User: The target is a YokE-like PH domain-containing protein from Candidatus Saccharibacteria, possibly just one domain of it, and the binder is a nanobody.

Target sequence: MEFRIEDLTGIGEYSEKEFLSKKGEHEGELFLAPNGKVFLVQRKNTIEVRTDKNLSRLLREQYESVMISRYFGNGGIEVVMSGQMSLDEIYDMARLSYNLSKELE

Starting nanobody: EVQLLESGGGLVQPGGSLRLSCAASGFTSSDYFMSWVRQAPGKGPEWVSGISGSGRSTYYADSVKGRFTISRDNSKNTLYLQMNSLRAEDTAVYYCAKEKVTDDGGTEEYRGQGTLVTVSS

Computed backbone of the complex, before any changes:
């Protein structure tokens, strides 16, 4: 099974935007909280979510398949979907990111 | 208003056990990764343990692995830390913590007032 945004429960409203490279090529999808903040980036083989820097470091130490997020930097993680982090935990992290992102501003 | 209230600390002999509680209010704690952090006298804060929003994934500092167990009861909006085989080095004020972020991904957290654990003969 793989991550699907429609299976993410326990969050409110969100919007979706196409994520394009500098050359206009499709990179994936951006998902935004109602305040316009991105809370999840879905690429072909990875998911990126917002954390804080300490949690990002903790998770990167626990899982070889968890990296610094390209989008969020070291204030987030990028997760290989076929890696060590379970799908349930990925949904937990996505829900966390949504709630953290809503609180910005 | 986010509020966190730690309890369950006290004086205990080495090898003993204590169970800490953290009552959360002002937010749904099951939406967040939650942590226990401790601070020994004259030292900086040390992350001890963390738990995912659902409670399915738990994480521990090496210094407490095998001795401490983090858990949560989401129906009571409450976080727990079961501490077994306590050592003098575990003496500290223990805080539960909720993440807070800034736009730059900075590290901030909400903490309660803490509960003192003293491990002494």
């Amino acid at each position: 099974m793989e991550f699907r945004i429609e299976d993410l429960t326990g969050i409110g409203e969100y919007s979706e935007k196409e994520f394009l490279s500098k050359k206009g090529e499709h990179e994936g999808e951006l998902f935004l909280a109602p305040n316009g903040k991105v809370f999840l980036v879905q690429r072909k083989n990875t998911i990126e979510v917002r954390t804080d820097k300490n949690l990002s470091r903790l998770l990167r130490e626990q899982y070889e398949s968890v990296m610094i997020s390209r989008y969020f930097g070291n204030g987030g993680i990028e997760v290989v979907m076929s890696g060590q982090m379970s799908l349930d935990e990925i949904y937990d992290m996505a829900r966390l990111s949504y709630n953290l992102s809503k609180e910005l501003e | 208003e986010v509020q966190l209230l730690e309890s369950g600390g006290g004086l205990v002999q080495p090898g003993g056990s204590l169970r800490l509680s953290c009552a959360a209010s002002g937010f749904t704690s099951s939406d967040y990764f939650m942590s226990w952090v401790r601070q020994a006298p004259g030292k900086g804060p040390e992350w001890v343990s963390g738990i995912s929003g659902s409670g399915r994934s738990t994480y521990y500092a090496d210094s407490v692995k095998g001795r401490f167990t983090i858990s949560r009861d989401n129906s009571k909006n409450t976080l727990y830390l079961q501490m077994n085989s306590l050592r003098a080095e575990d003496t500290a004020v223990y805080y539960c913590a909720k993440e807070k972020v800034t736009d730059d991904g900075g590290t901030e957290e909400y903490r309660g007032q803490g509960t003192l654990v003293t491990v002494s003969s």

What is the site like?

Expert: It is mostly helical. Target residues L55, L58, L59, M93, L96 and L100 form a hydrophobic surface, accompanied by acidic D52, D88, E89, D92 and E103. Every structure and binding outcome here is computed, with nothing measured experimentally. Numbering is sequential along each chain, without an antibody scheme, and each round mutates the best nanobody so far, called the reference.

User: What does S52R do in CDR2?

Expert: Binder S52 hydrogen-bonds to target D92 and rests against it. With arginine, predicted affinity falls sharply. The new side chain reaches target M93 and forms a salt bridge with E89, which apparently cannot replace the close fit of serine against D92.

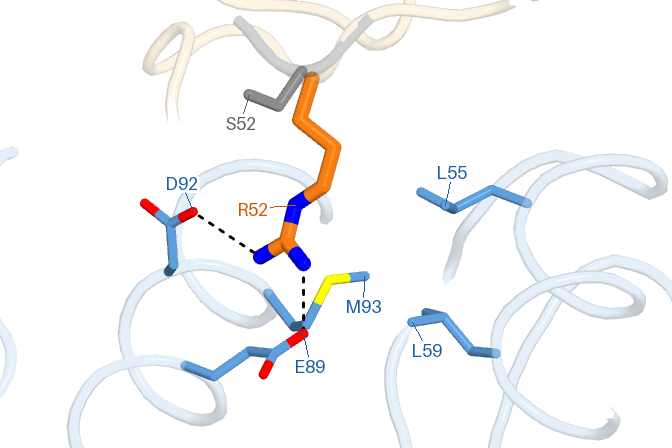
S52R near target E89, D92 and M93, with the old binder overlaid on the new pose, the old side chain gray, the new one orange and target residues blue. Only one of the repeated predictions is pictured each time, with dashes for its possible hydrogen bonds; the discussion ignores those that don't recur across predictions.

User: And V101G in CDR3?

Expert: Binder V101 lies against target D52, L100 and L104. Glycine is disfavored by the calculation. Its backbone hydrogen-bonds to target E103, but losing the valine's nonpolar packing probably costs more.

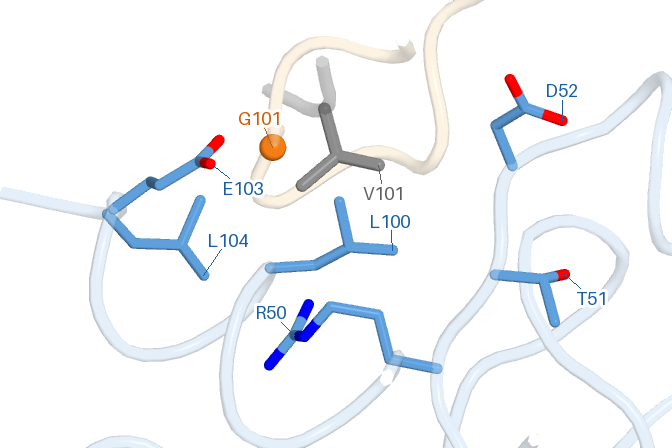
V101G with target D52, L100, E103 and L104.

User: What about G53H?

Expert: Binder G53, in CDR2, only grazes target D92. The predicted effect is strongly negative. The mutant cannot be placed reliably on the target, so there are no contacts to explain the result.

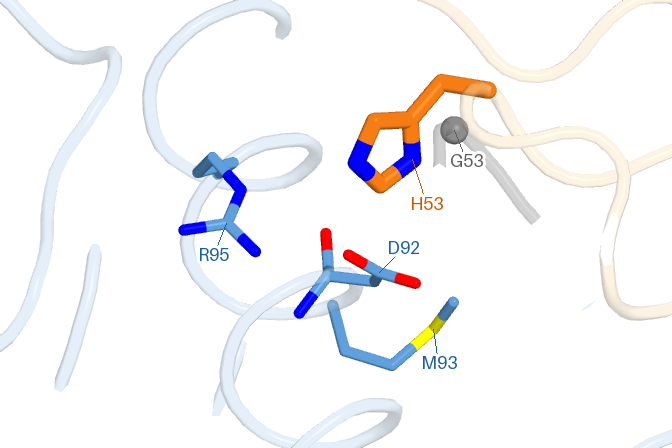
G53H with target D92, M93 and R95.

User: How does Y59L fare?

Expert: This CDR2 tyrosine contacts target L58, L59, Q62 and Y63, and hydrogen-bonds to Y63 and E89. The mutant is predicted to bind more weakly. Leucine keeps the contacts with target L58, L59 and Q62 but loses Y63 and E89, suggesting that tyrosine's reach and hydroxyl are useful.

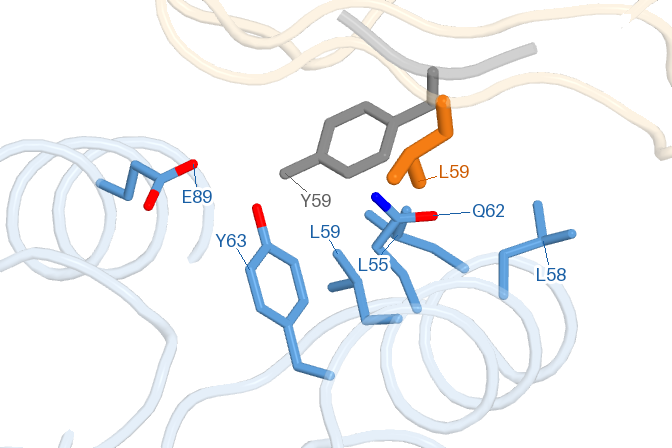
Y59L with target L58, L59, Q62, Y63 and E89.

User: What happens with T107I?

Expert: Binder T107, in CDR3, touches target N54. Isoleucine is computed to be highly unfavorable. It sits against target R50, D52 and L100 instead, while binder Y32, F33 and Y59 each lose some packing, so it may pull the wider interface out of position.

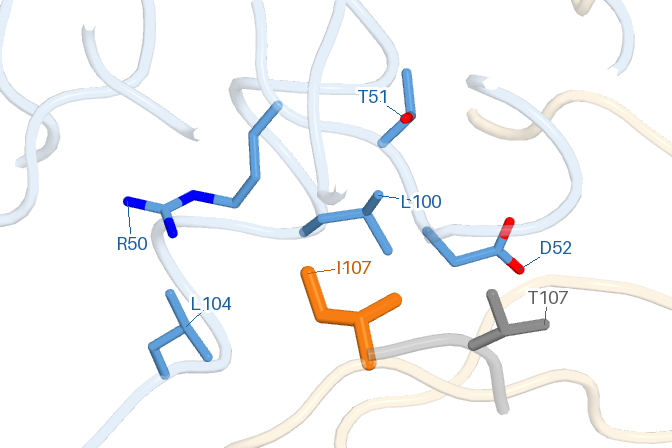
T107I near target R50, D52 and L100, with the old binder overlaid on the new pose.

User: And D104I, in the same loop?

Expert: Binder D104 makes only marginal contact with target K53. Predicted affinity falls. Isoleucine finds no stable partner, binder D103 loses its salt bridge to target K37, and binder V101 leaves target D52. The cost may therefore come indirectly, through the loop's shape.

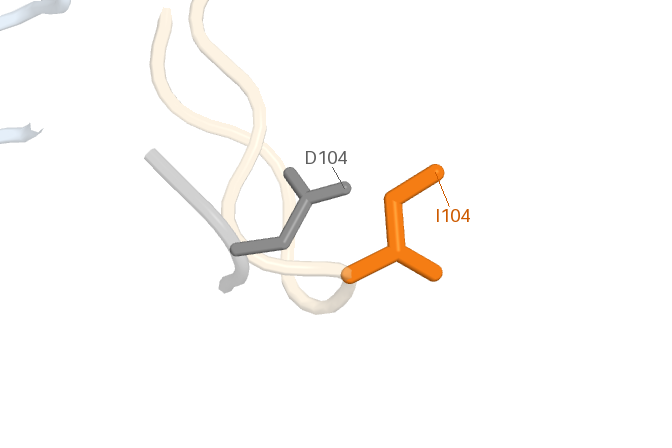
D104I, with the old binder overlaid on the new pose and no target residue near enough to draw.

User: What does R56S do?

Expert: Binder R56, in CDR2, lies against target D88 and forms a salt bridge with it. Serine is favored by the calculation, and this design becomes the reference. S56 hydrogen-bonds to target D92, as the backbone of binder S54 now does, though binder F33 loses contact with target L96. The smaller residue probably lets the loop settle around D92.

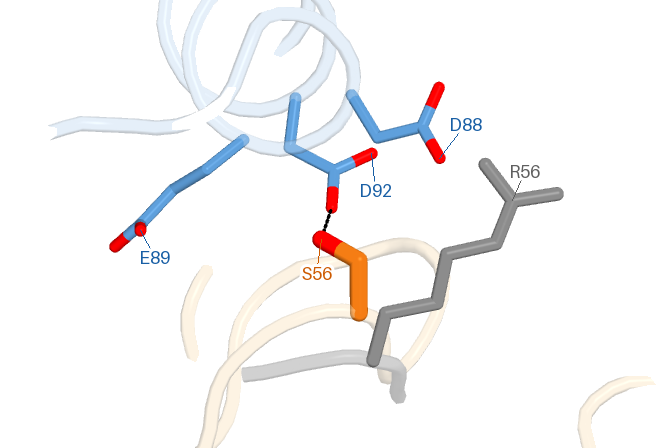
R56S with target D88, E89 and D92.

User: With S56 in place, what does S52R do?

Expert: Binder S52 still hydrogen-bonds to target D92 in the reference. Arginine is again strongly disfavored by the calculation. It touches target L55 and M93 and pairs with E89, but binder S54 loses its bonds to D92. The long side chain seems to disrupt that network.

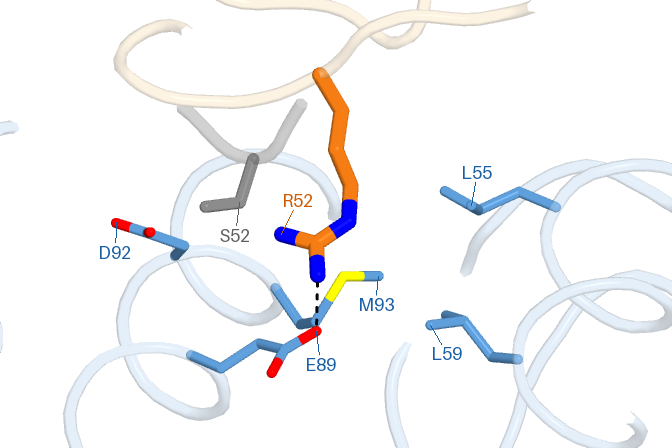
S52R with target L55, E89, D92 and M93.

User: What about Y32F in CDR1?

Expert: Binder Y32 lies against target L96, N99, L100 and E103, and hydrogen-bonds to E103. Predicted affinity is essentially unchanged, and the reference keeps tyrosine. Phenylalanine preserves the packing without the hydrogen bond, which suggests that the hydroxyl adds little.

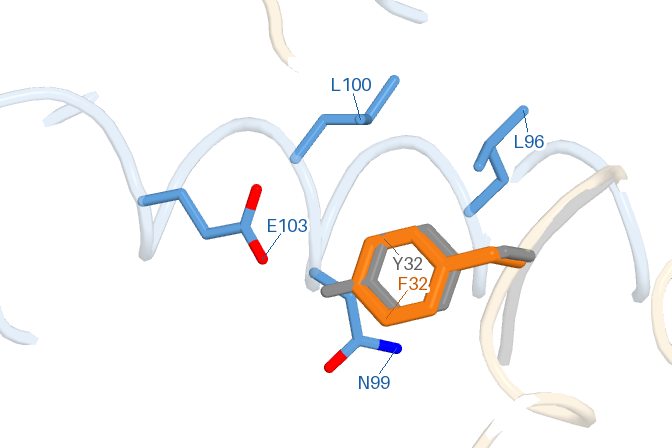
Y32F with target L96, N99, L100 and E103.

User: How does E99P fare?

Expert: Binder E99, in CDR3, touches target L55 and D52, putting two negative charges close together. Predicted affinity rises, and P99 joins S56 in the reference. Proline contacts target L100. The likely benefit is trading charge repulsion for a nonpolar contact.

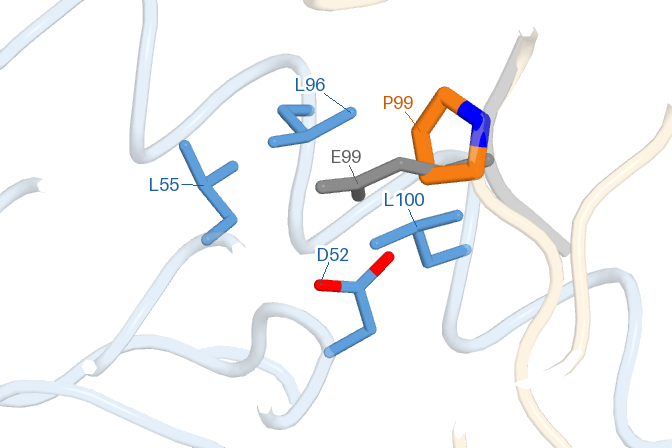
E99P with target D52, L55, L96 and L100.

User: And K98T next door?

Expert: Binder K98 forms a salt bridge with target E103. The predicted effect is negative. Threonine makes no lasting target contact, and binder Y32 loses its hydrogen bond to E103 and its packing against target L100. Lysine plausibly both complements the acid and steadies its surroundings.

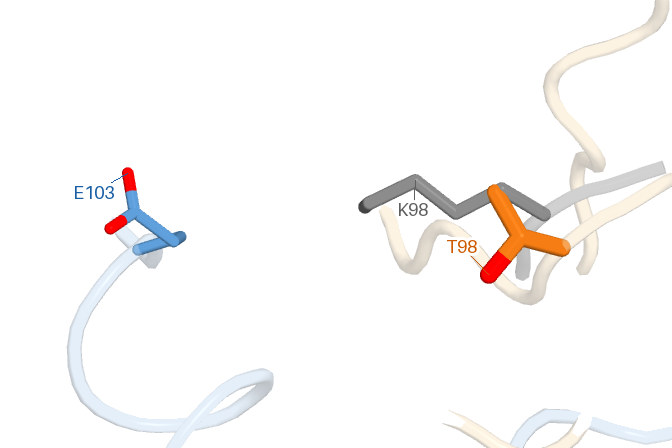
K98T with target E103.

User: What happens with Y32N?

Expert: The binder's tyrosine still spans target L96, N99, L100 and E103. The mutant is predicted to bind far more weakly. Asparagine merely brushes target L96. Since phenylalanine is tolerated, the missing aromatic ring is the likely cause.

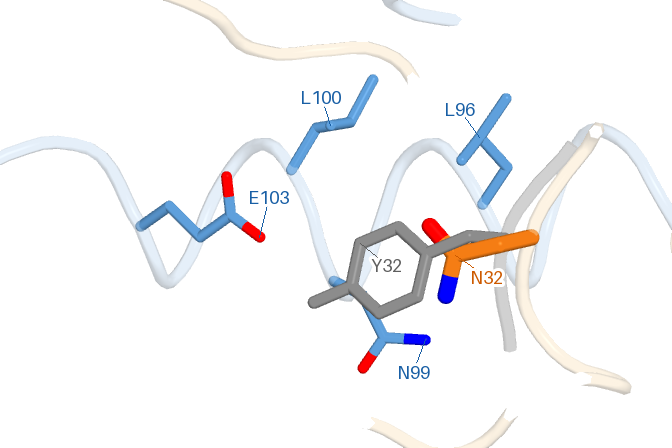
Y32N with target L96, N99, L100 and E103.

User: What does S54H do in CDR2?

Expert: Binder S54 hydrogen-bonds to target D92 through both side chain and backbone. Predicted affinity falls steeply. Histidine hardly reaches target D92 or R95, and binder Y59 loses its bond to target Y63. The ring is probably too bulky to reproduce serine's geometry.

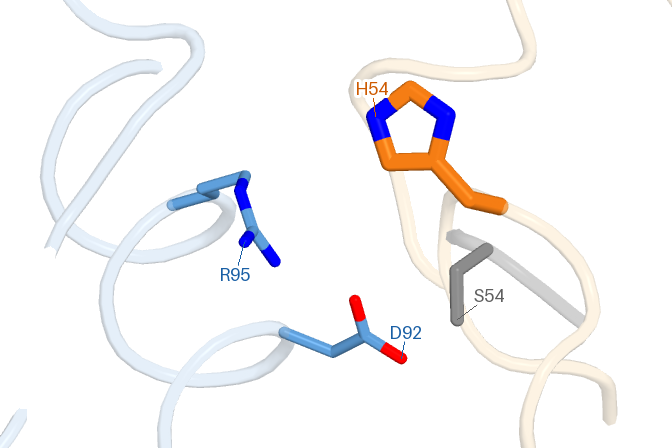
S54H with target D92 and R95.

User: And Y32G?

Expert: This removes the binder side chain that covers target L96, N99, L100 and E103. It is computed to be very unfavorable. Glycine retains only a faint contact with target L96, again pointing to the ring's importance.

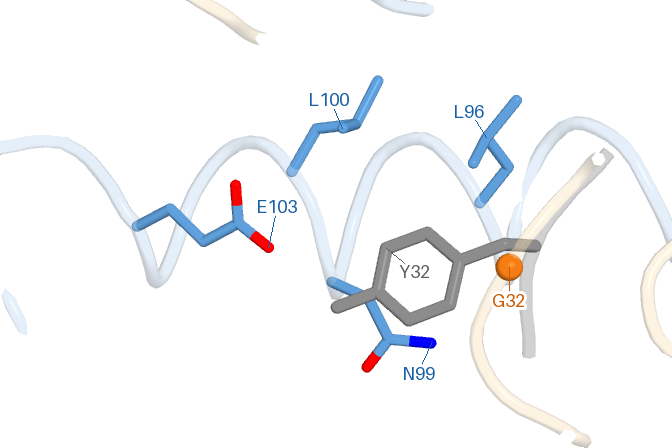
Y32G with target L96, N99, L100 and E103.

User: How about its neighbor, with F33I?

Expert: In the reference, binder F33 contacts target L55, L58 and M93. The calculation strongly disfavors isoleucine. It touches target L55, M93 and L96, while hydrogen bonds from the binder's S54 backbone and Y59 to target D92 and Y63, respectively, disappear. Shape seems to matter here beyond hydrophobicity.

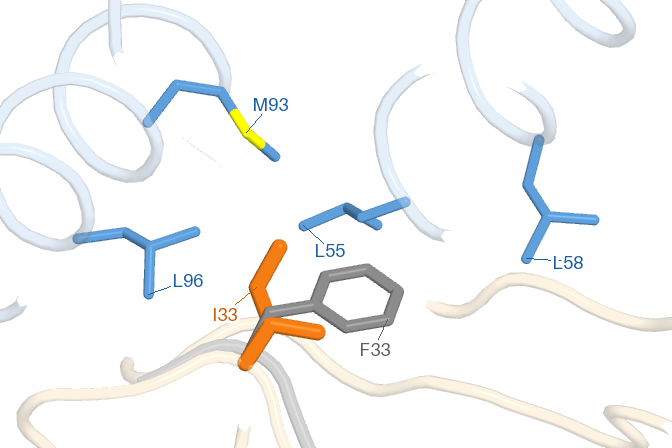
F33I with target L55, L58, M93 and L96.

User: What does G55R do?

Expert: Binder G55, in CDR2, has just a glancing contact with target D92. The predicted effect is large and negative. Arginine lies against target D88 and D92 without forming a salt bridge, and the same hydrogen bonds vanish as with F33I. The loop may need glycine's small size or flexibility.

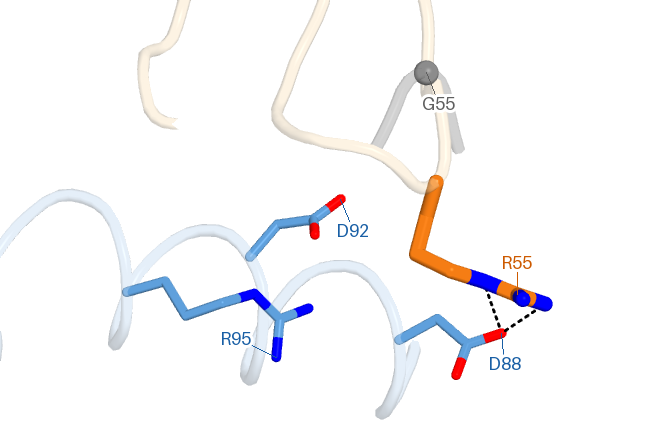
G55R with target D88, D92 and R95.

User: And S54K?

Expert: Binder S54 holds target D92 through its hydroxyl and backbone. With lysine, the design is predicted to bind much more weakly. The side chain sits against the positively charged target R95. Repulsion may contribute, but the feature shared with histidine is the loss of the D92 bonds.

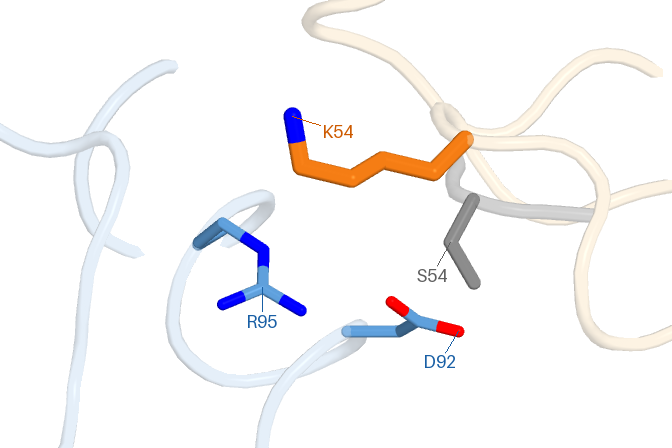
S54K with target D92 and R95.

User: What happens with P99F?

Expert: Binder P99 touches target L100. The mutant is predicted to bind more tightly and becomes the reference. Phenylalanine contacts target D52, L55 and L100. Binder T107 gains a hydrogen bond to target D52 and binder S56 meets target D88, though binder Y32 leaves L100. The ring probably fills this space better than proline while still avoiding glutamate's charge.

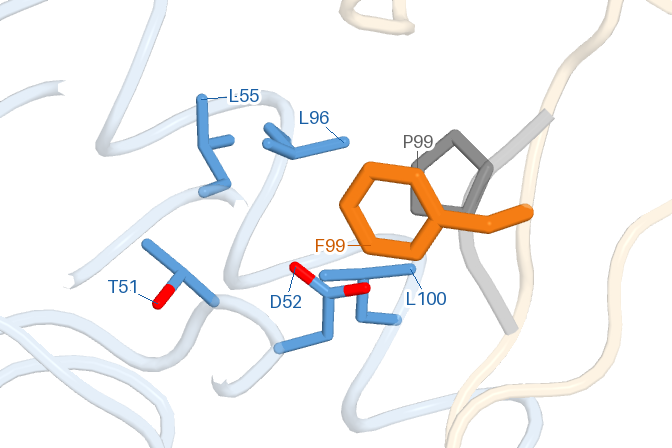
P99F with target D52, L55, L96 and L100.

User: Which design is best overall?

Expert: The one carrying R56S and E99F, the latter reached by way of proline. It is predicted to bind far more tightly than the starting nanobody, and its interface is modelled with confidence.

Final nanobody: EVQLLESGGGLVQPGGSLRLSCAASGFTSSDYFMSWVRQAPGKGPEWVSGISGSGSSTYYADSVKGRFTISRDNSKNTLYLQMNSLRAEDTAVYYCAKFKVTDDGGTEEYRGQGTLVTVSS

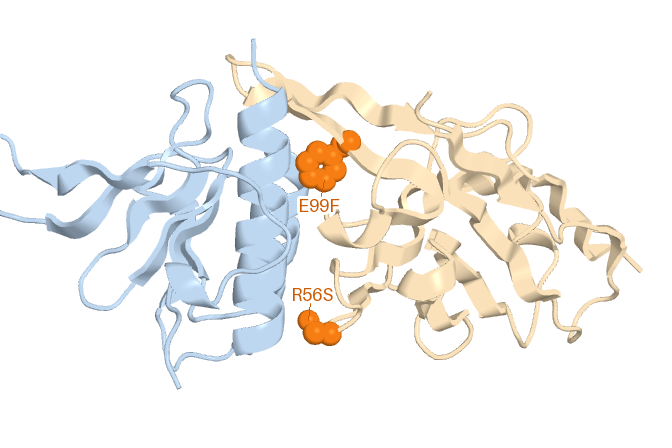
The whole final complex, with the target pale blue, the binder pale orange and the mutated side chains S56 and F99 as orange spheres.

User: What does this target want from a binder?

Expert: The predictions favor a compact CDR2 around target D92, with hydrogen-bonding serines at binder positions 52, 54 and 56 and glycines at 53 and 55. Over the hydrophobic helices, they favor the binder's aromatic rings: tyrosine or phenylalanine at 32, phenylalanine at 33 and 99, and tyrosine at 59. Binder V101 adds nonpolar packing, and binder K98 pairs with target E103.

They disfavor bulky residues at binder positions 52 to 55, even positive ones that might seem suited to an acidic site. They also argue against an acid at 99 beside target D52, removing the rings at 32, 33 or 59, and placing isoleucine at binder positions 104 or 107.